The starting design was an antibody Fv directed against a cupredoxin domain-containing protein from an unclassified Nonomuraea.

Target sequence, possibly a single domain of the protein: MINVTVNEFSFVIAKRDLAAGTYTFMIDNVGSAPHAMALEGPAVGTQQSDVVDGGKQTEWTVTLQAGTYEVWCPVGNHRAQGMETTLTVK

Starting Fv: VH: QVQLLQGGAGLLKPSETLSLTCAVYGGFSSLDSLSWIRQPPGKGLEWIGEIHTVGYKVYNPSLESRISISVDTSKNQVFLRVRFVTAADTAVYFCSGMKLRLRRLTLKDIWGQGTMVTVSS VL: DIVMTQSPLSLPVTPGEPASISCRSSQSLVNRKGNNLLVWYLQKPGQAPHLLIYLASNRASGVPGRFSGSGSGTDFTLKISRVEVEDVGVYYCMQLLSDVRTFGQGTKLEIK

This is the structural model for those sequences.
């Protein structure tokens, strides 16, 4: 139950101090373009949410092990525009 | 390690549908996107379109009405279809996979071997 | 579409001499973070293209140090400090800023 706000071209992740466990990300697209959230960690291949149209929301449940994750938007050129961040799980 | 292997038939008659495959060893999810690029004999590269891991697709506007790109994630295969081919579609067709990590300043870029497609007159 | 224009289109060179290839885009290739989203490829005869330079100036793995990329915005240059026979092929720039990828016309480098 972690709020994630997305727009062109950023993530705002409400809680970044995470322990290993299962989380539901509430992804709120406040932009106009479609967005999604992708994660990749050292022990886990890429996982990704559904695409969220502008003004819409989705829930995405993932199980996270300890490690540093790359987080990005996998839609179109959004990663190239700079839509990426990291998330550390302890 | 990601590798791309291309398949599909190389000789077509006008008005037929071109169908090509690109097998992604290492898994499509290890990339951000896969593109199709073609090169007519003696000419430059023309980008046809791409598909992203979330299924988002982008096509070259000049070809959009005739192009379809799809993926079978269970087989890690990406497909190109070009409908109503003519002699102008004669080219070598490449698939190319890409993953850009902008914060890390790295680009993974890998190409298939190419498939020669000839459309008879 | 972002139009990519290369010059020259044909580049005969004597081995050991420098070479320079220009690529100009119809609009700026700088993203919101200040990165120049331009790549350079080399296509050797009978092969698929392979990456030389990415983000305008970063050398890809295994690419010899004689290759360098520079420029920003709309004007980019690929330089080879001393051309070797193995450098023969067609050089392409490509932009990554737009969803619709576009290539330059290609520059054919040949040995005189």
């Amino acid at each position: 139950m972690i709020n994630v706000t997305v727009n062109e071209f950023s993530f705002v992740i409400a809680k970044r101090d995470l322990a290993a466990g299962t989380y539901t990300f509430m992804i709120d697209n406040v932009g106009s373009a479609p967005h999604a959230m992708a994660l990749e960690g050292p022990a886990v291949g890429t996982q990704q949410s559904d695409v969220v149209d502008g003004g819409k929301q989705t829930e995405w449940t993932v199980t996270l092990q300890a490690g540093t994750y790359e987080v990005w938007c996998p839609v179109g050129n959004h990663r190239a525009q700079g839509m990426e961040t990291t998330l550390t799980v302890k | 390690q990601v590798q791309l292997l291309q398949g599909g038939a190389g000789l077509l008659k006008p008005s037929e549908t071109l169908s090509l495959t690109c097998a992604v060893y290492g898994g499509f999810s290890s990339l951000d996107s896969l593109s199709w690029i073609r090169q007519p004999p003696g000419k430059g590269l023309e980008w046809i379109g791409e598909i992203h891991t979330v299924g988002y697709k982008v096509y070259n506007p000049s070809l959009e009405s005739r192009i379809s790109i799809s993926v079978d994630t269970s087989k890690n295969q990406v497909f190109l279809r070009v409908r109503f081919v003519t002699a102008a579609d004669t080219a070598v067709y490449f698939c190319s996979g890409m993953k850009l990590r902008l914060r890390r300043l790295t680009l993974k870029d890998i190409w298939g071997q190419g498939t020669m497609v000839t459309v008879s007159s | 579409d972002i139009v990519m224009t290369q010059s020259p289109l044909s580049l005969p060179v004597t081995p050991g001499e420098p070479a320079s290839i220009s690529c100009r885009s119809s609009q700026s290739l700088v993203n919101r973070k200040g990165n120049n989203l331009l790549v350079w490829y080399l296509q050797k005869p009978g092969q698929a293209p392979h990456l030389l330079i990415y983000l305008a100036s970063n050398r890809a793995s295994g690419v010899p140090g004689r290759f360098s990329g520079s420029g920003s915005g709309t004007d980019f240059t690929l330089k080879i400090s001393r051309v070797e026979v193995e450098d023969v092929g067609v050089y392409y720039c490509m932009q990554l800023l737009s969803d619709v990828r576009t290539f330059g016309q290609g520059t054919k480098l040949e040995i005189k």

Residues were numbered sequentially along each chain, not by an antibody scheme. All structures and effects on binding were computed, and none was measured.

In the starting model, heavy-chain CDR-H2 lay against target Gln48 and a largely nonpolar patch of Val51, Pro74, Val75 and Gly76. The strongly basic CDR-H3 formed salt bridges with target Glu40 and Glu70 and backbone hydrogen bonds to Arg79 and Glu84. Target Arg79 also paired with heavy-chain Asp32 in CDR-H1. On the light-chain side, CDR-L1 covered target Phe9 and the stretch from Ala80 to Gly82, while CDR-L3 met Asn77. Each variant was built on, and compared with, the best design up to that point, termed the reference.

## Variant 1: heavy-chain Lys99Gly

Heavy-chain Lys99 in CDR-H3 formed a salt bridge with target Glu40 and rested on Trp72, close to the like charge of Arg79. The swap to glycine was predicted to diminish binding and was discarded. Glycine held no steady contact, and although other residues gained some, these apparently did not make up for the lost ion pair and packing.

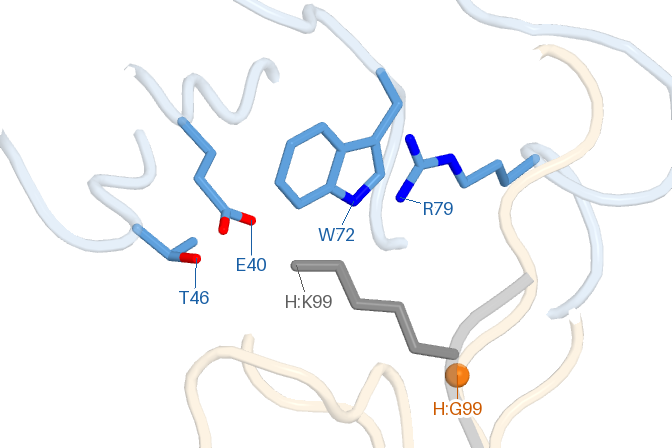
Heavy-chain Lys99Gly, with the old side chain in gray, the new residue in orange and target Glu40, Thr46, Trp72 and Arg79 in blue. Only one of the repeated predictions is pictured each time, with dashes for its possible hydrogen bonds; the text follows the consensus of the predictions, so the two can differ.

## Variant 2: light-chain Ser98Leu

Light-chain Ser98 in CDR-L3 only grazed target Asn77. Leucine in its place was predicted to be neutral, so serine stayed. The larger side chain engaged Asn77 no more closely, suggesting that it found no hydrophobic surface to cover.

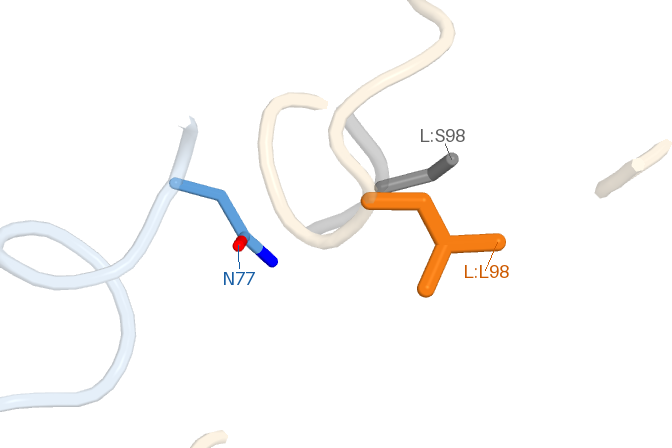
Light-chain Ser98Leu beside target Asn77.

## Variant 3: light-chain Asp99Asn

The neighbouring light-chain Asp99 lay against target Asn77 and hydrogen-bonded to its backbone. Conversion to the amide was predicted to leave binding essentially unchanged and was not retained. Asparagine preserved both contacts, which implied that size and hydrogen bonding mattered more here than negative charge.

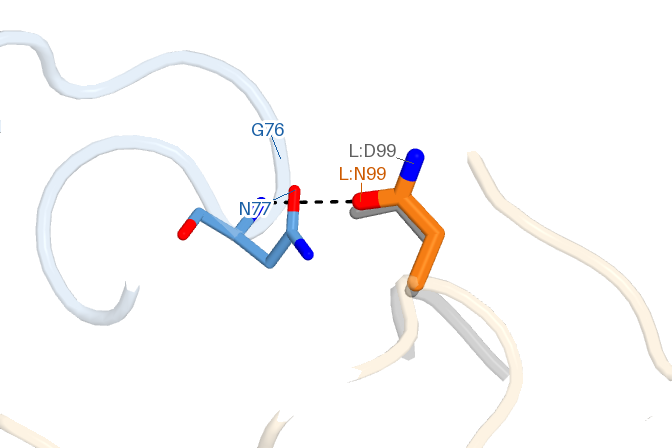
Light-chain Asp99Asn with target Gly76 and Asn77.

## Variant 4: light-chain Ser98Arg/Asp99Thr

These swaps replaced both the serine that skimmed target Asn77 and the aspartate bonded to its backbone. Together they were predicted to be deleterious, and the starting design remained the reference. The complex could not be modelled with confidence, so contacts offered no explanation and neither swap could be singled out.

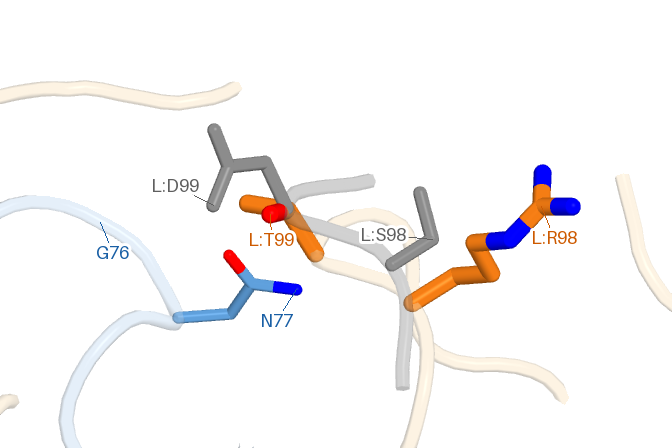
Light-chain Ser98Arg/Asp99Thr with target Gly76 and Asn77.

## Variant 5: heavy-chain His52Phe

Heavy-chain His52 in CDR-H2 sat over target Gly76. Phenylalanine was predicted to boost binding, and this variant became the reference. The new ring covered the same glycine; elsewhere, heavy-chain Lys99 left target Trp72, and light-chain Leu97 gained a backbone hydrogen bond to target Gln81. That bond had also appeared in neutral and deleterious variants, so a likelier explanation was that a more hydrophobic ring suited the flat backbone exposed at a glycine.

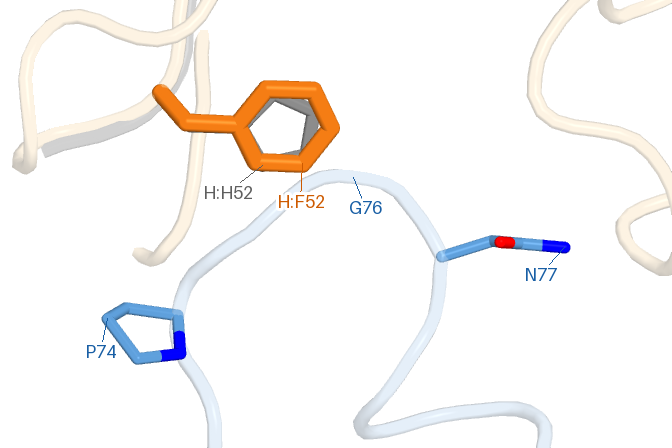
Heavy-chain His52Phe with target Pro74, Gly76 and Asn77.

## Variant 6: light-chain Asp99Tyr

Light-chain Asp99, still hydrogen-bonded to the backbone of target Asn77, was exchanged for an aromatic residue. The swap was predicted to diminish binding sharply and was dropped. Tyrosine nevertheless packed against target Gly76, Asn77 and His78 and hydrogen-bonded to His78. It lacked the original backbone bond, which the neutral asparagine had kept, so a compact polar group may have been worth more than broader contact.

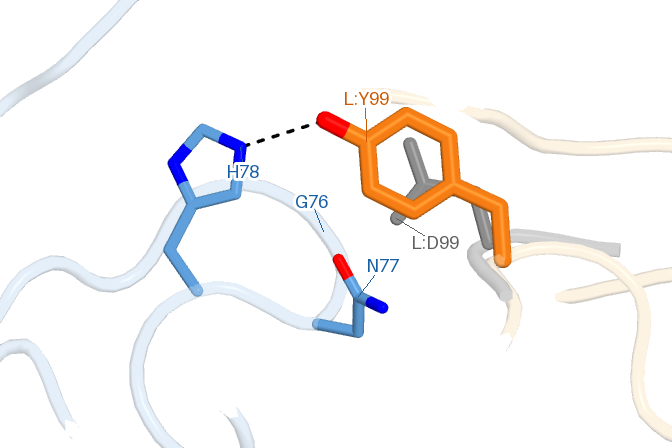
Light-chain Asp99Tyr with target Gly76, Asn77 and His78.

## Variant 7: heavy-chain Thr53Gly/Val54Thr, light-chain Leu97Phe

In CDR-H2, heavy-chain Thr53 hydrogen-bonded to target Gln48 through backbone and side chain, while heavy-chain Val54 nestled among target Gln48, Val51, Pro74 and Val75. Light-chain Leu97 made backbone bonds to target Asn77 and Gln81. The combination was predicted to be deleterious and was not kept.

Glycine lost hold of Gln48, and the new threonine touched only Pro74, whereas phenylalanine kept the backbone bonds and added packing on Gln81. Salt bridges to target Glu40 and Arg79 also disappeared. A loosened CDR-H2 was a plausible cause, though the swaps were not tested separately.

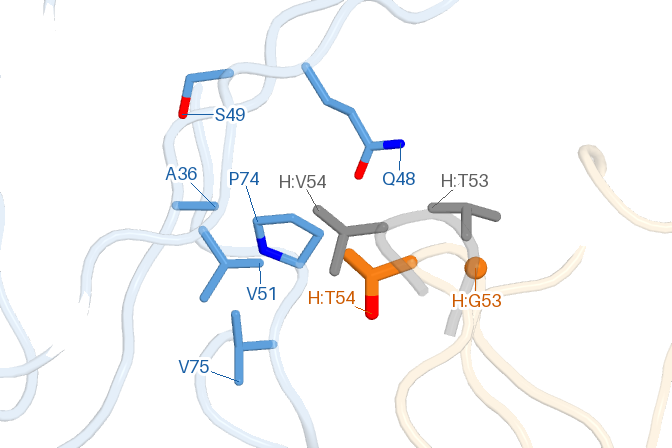
Heavy-chain Thr53Gly/Val54Thr with target Gln48, Val51, Pro74 and Val75.

## Variant 8: heavy-chain Arg101Ser

Heavy-chain Arg101 in CDR-H3 bridged to target Glu40 and Glu70 but also lay near Arg79. Shortening it to serine was predicted to be beneficial, giving a new reference. Serine made only marginal contact, and its neighbours rearranged: heavy-chain Arg103 took over a salt bridge to target Glu70 from heavy-chain Arg104, and heavy-chain Leu102 settled on target Ala80. Relief of repulsion, both with Arg79 and within this basic loop, probably outweighed the lost ion pairs.

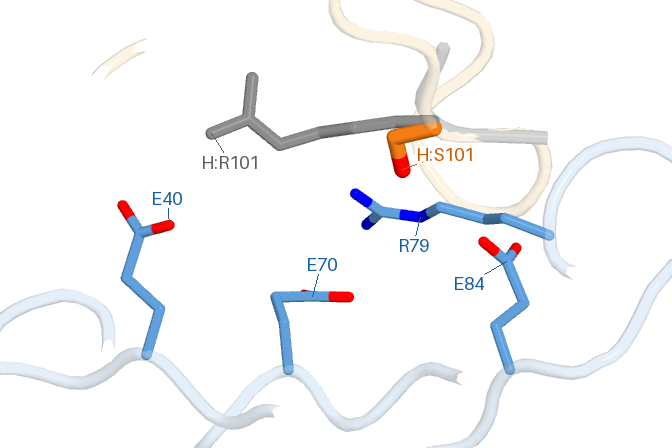
Heavy-chain Arg101Ser among target Glu40, Glu70, Arg79 and Glu84.

## Variant 9: light-chain Leu96Phe

Light-chain Leu96 in CDR-L3 scarcely reached target Asn77 and Ala80. No appreciable change in binding was predicted for phenylalanine, and leucine was kept. The ring did pack against Ala80, but light-chain Asp99 lost its packing on Asn77, perhaps cancelling the gain.

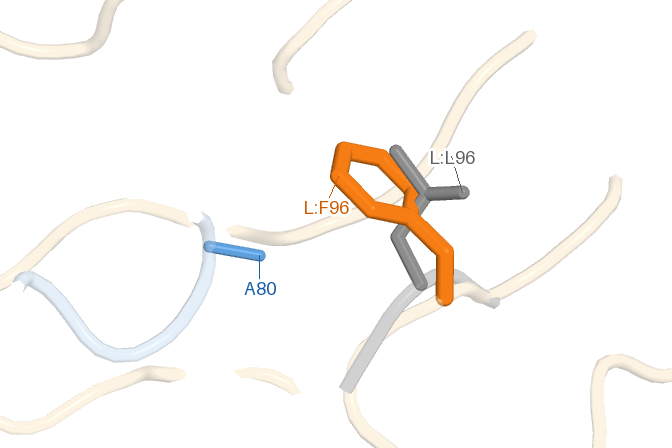
Light-chain Leu96Phe beside target Ala80.

## Variant 10: heavy-chain Thr53Tyr

Heavy-chain Thr53, the hydrogen-bonding partner of target Gln48, was here changed alone. Tyrosine was predicted to diminish binding and was rejected. It leaned on Gln48 without reproducing either the backbone or the side-chain bond, suggesting that packing was a poor substitute for threonine's close polar fit.

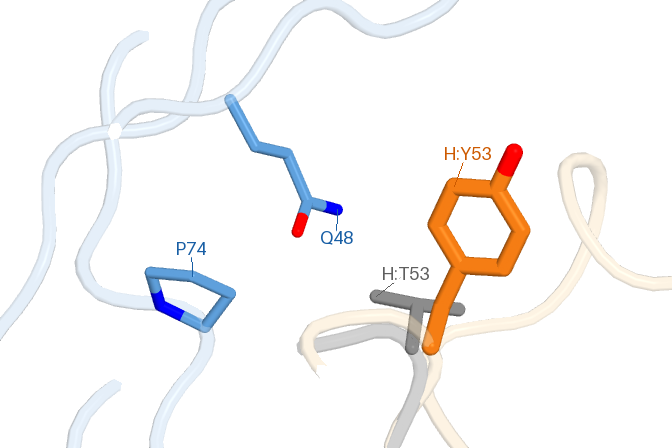
Heavy-chain Thr53Tyr with target Gln48 and Pro74.

## Variant 11: heavy-chain Tyr56Arg

Heavy-chain Tyr56 in CDR-H2 covered target Val75 and Gly76. Arginine was predicted to be strongly deleterious, and the reference stood. The new side chain lay instead on target Pro34 and Val51, while heavy-chain Val54 lost contact with target Gln48. Exchanging an aromatic cover for a flexible, charged group probably suited this nonpolar patch poorly.

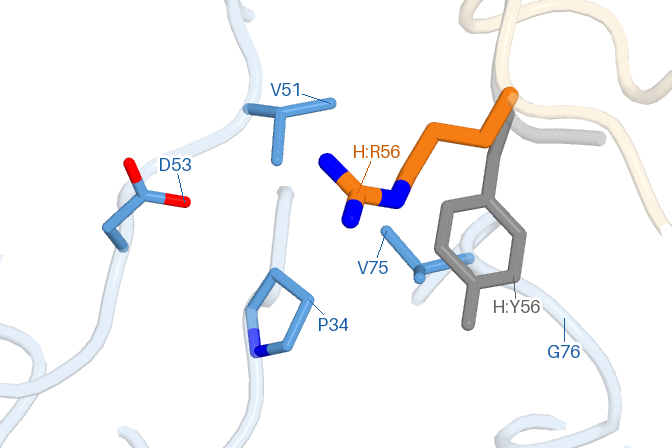
Heavy-chain Tyr56Arg with target Pro34, Val51, Asp53, Val75 and Gly76.

## Variant 12: heavy-chain Phe52Arg/Arg104Ser, light-chain Leu37Phe

Heavy-chain Phe52 rested on target Gly76, heavy-chain Arg104 on target Glu70 near Arg79, and light-chain Leu37 of CDR-L1 on target Ala80. Replacing all three was predicted to diminish binding greatly, and none was carried forward. No reliable binding geometry emerged. Loss of the ring over Gly76 may have contributed, but the contacts could not establish this.

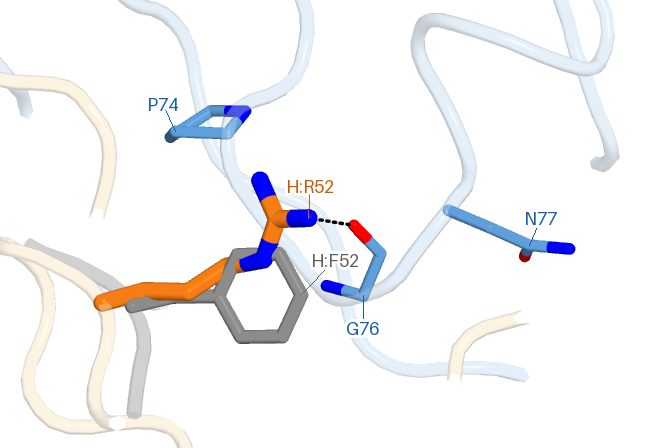
Heavy-chain Phe52Arg with target Pro74, Gly76 and Asn77.

## Variant 13: heavy-chain Leu102Tyr

Heavy-chain Leu102 in CDR-H3 touched target Ala80 and made a backbone hydrogen bond to Glu84. The swap was predicted to be highly deleterious and was set aside. Tyrosine spread across target Arg79, Ala80 and Glu84, but heavy-chain positions 102 and 103 both lost their backbone bonds to Glu84, and heavy-chain Asp32 lost its salt bridge to Arg79. The bulkier ring seemed to displace the loop from its polar anchors.

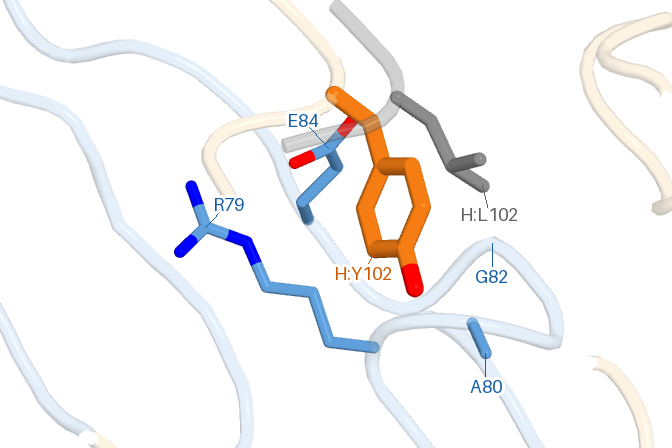
Heavy-chain Leu102Tyr with target Arg79, Ala80, Gly82 and Glu84.

## Variant 14: heavy-chain Arg103Ala, light-chain Leu37Val

Heavy-chain Arg103 paired with target Glu70, lay on Thr86 and bonded through its backbone to Glu84; light-chain Leu37 contacted target Ala80. Trimming both was predicted to boost binding, and the pair entered the reference.

Alanine retained the backbone bond, while valine only brushed Ala80. Heavy-chain Ser101 now hydrogen-bonded to Glu70 and heavy-chain Leu102 shifted onto target Gly82 and Glu84, although CDR-L3 lost some contact with target Asn77. A less crowded CDR-H3 may have seated better, but the share of each swap was unresolved.

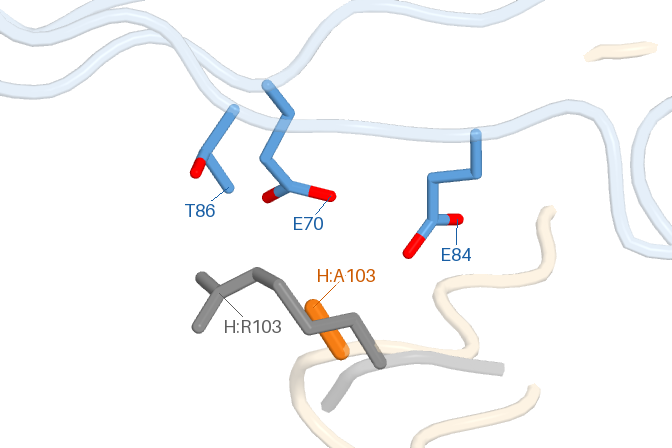
Heavy-chain Arg103Ala with target Glu70, Glu84 and Thr86.

## Variant 15: heavy-chain Leu100Ala, light-chain Leu97Ile

Heavy-chain Leu100 packed against target Ala80 and made a backbone bond to Arg79, while light-chain Leu97 rested on target Gln81. These swaps were predicted to diminish binding severely and were discarded. Isoleucine added backbone bonds to target Asn77 and Gln81, but alanine hardly met Arg79, and CDR-H3 lost its backbone bonds to target Glu84. The heavy-chain leucine may have braced that loop, although its effect was not isolated.

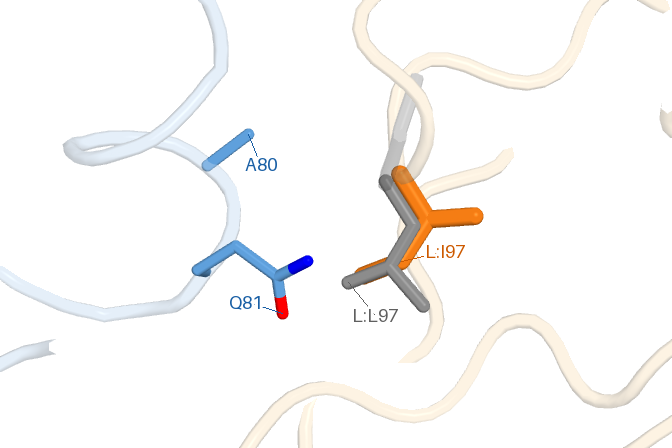
Light-chain Leu97Ile with target Ala80 and Gln81.

## Variant 16: heavy-chain Lys108Phe, light-chain Arg32Asn/Arg101Ser

Heavy-chain Lys108 in CDR-H3 had no stable target contact. Light-chain Arg32 in CDR-L1 lay on target Phe9 and shared a backbone bond with Gln81, and light-chain Arg101 in CDR-L3 just reached target Asn77. The combination was predicted to be beneficial and became the reference.

Asparagine kept the Gln81 bond, hydrogen-bonded to the Phe9 backbone and packed against target Gly82, whose backbone also gained a bond from light-chain Lys33. Serine bonded to Asn77, while phenylalanine still made no steady contact. Short polar groups probably fitted these sites better, though all three swaps also removed positive charge and none could be credited alone.

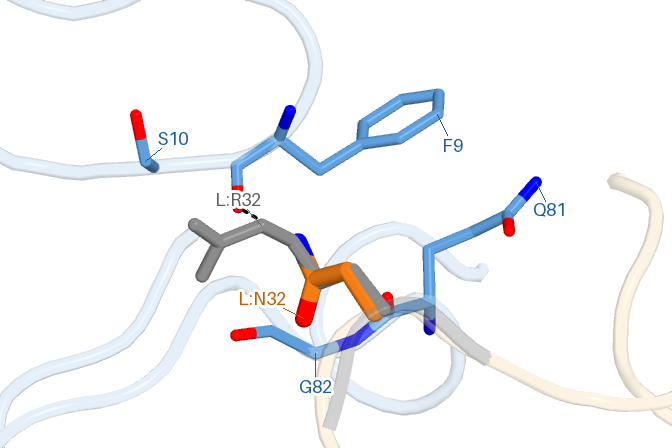
Light-chain Arg32Asn with target Phe9, Ser10, Gln81 and Gly82.

## Variant 17: heavy-chain Arg104His

Heavy-chain Arg104 in CDR-H3 lay against target Glu70 and, in this reference, formed a salt bridge with it. Histidine was predicted to be neutral and was not adopted. It kept the packing and supplied a hydrogen bond, apparently an adequate replacement for the ion pair.

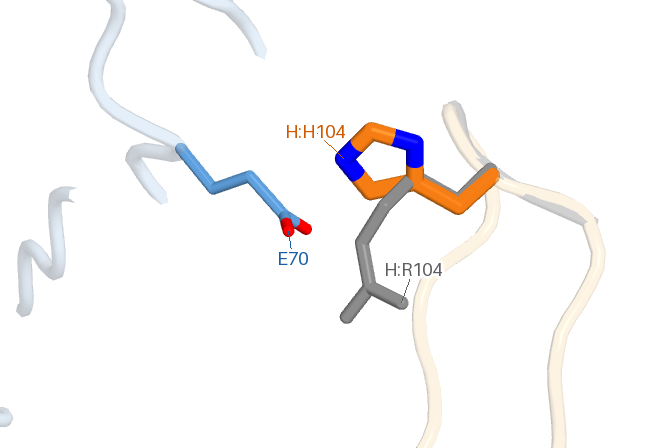
Heavy-chain Arg104His beside target Glu70.

## Variant 18: heavy-chain Thr53Gln/Arg104Ser

Heavy-chain Thr53 held target Gln48 by hydrogen bonds, and heavy-chain Arg104 held target Glu70 by its salt bridge. Changing both was predicted to diminish binding, leaving the reference in place. Each new residue made only glancing contact with its partner. Either loss could have been responsible, and the first echoed the other swaps of this threonine.

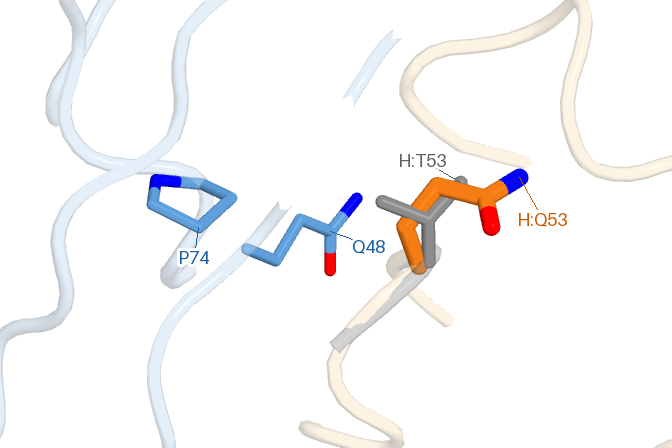
Heavy-chain Thr53Gln with target Gln48 and Pro74.

## The resulting design

Variant 16 was the best design overall, with a confidently modelled interface and predicted binding far better than that of the start. It carried heavy-chain His52Phe/Arg101Ser/Arg103Ala/Lys108Phe and light-chain Arg32Asn/Leu37Val/Arg101Ser.

Final Fv: VH: QVQLLQGGAGLLKPSETLSLTCAVYGGFSSLDSLSWIRQPPGKGLEWIGEIFTVGYKVYNPSLESRISISVDTSKNQVFLRVRFVTAADTAVYFCSGMKLSLARLTLFDIWGQGTMVTVSS VL: DIVMTQSPLSLPVTPGEPASISCRSSQSLVNNKGNNVLVWYLQKPGQAPHLLIYLASNRASGVPGRFSGSGSGTDFTLKISRVEVEDVGVYYCMQLLSDVSTFGQGTKLEIK

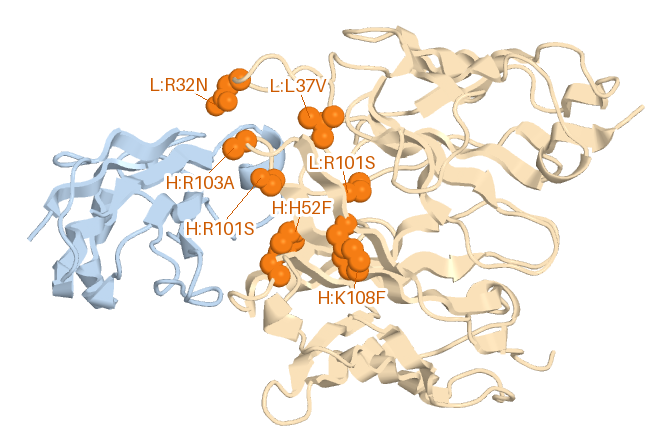
The final complex, with the target in pale blue, the binder in pale orange and side chains that differ from the start as orange spheres.

In heavy-chain CDR-H2, the predictions favored aromatic rings at positions 52 and 56 over target Gly76, a small hydrogen-bonding threonine at 53 facing target Gln48 and, less certainly, a nonpolar valine at 54. In CDR-H3 they favored heavy-chain Lys99 paired with target Glu40, leucines at 100 and 102 supporting backbone bonds to target Arg79 and Glu84, small residues at 101 and 103, and arginine or histidine at 104 reaching target Glu70. On the light chain they favored short polar residues, at 32 against the backbone of target Phe9 and at 99 and 101 around target Asn77. The evidence for heavy-chain 54, 100 and 103 and light-chain 32 and 101 came only from combined swaps.

The predictions disfavored arginine on the nonpolar patch, surplus positive charge near target Arg79, and bulky rings at heavy-chain 53 and 102 or light-chain 99, where added packing came at the expense of existing hydrogen bonds.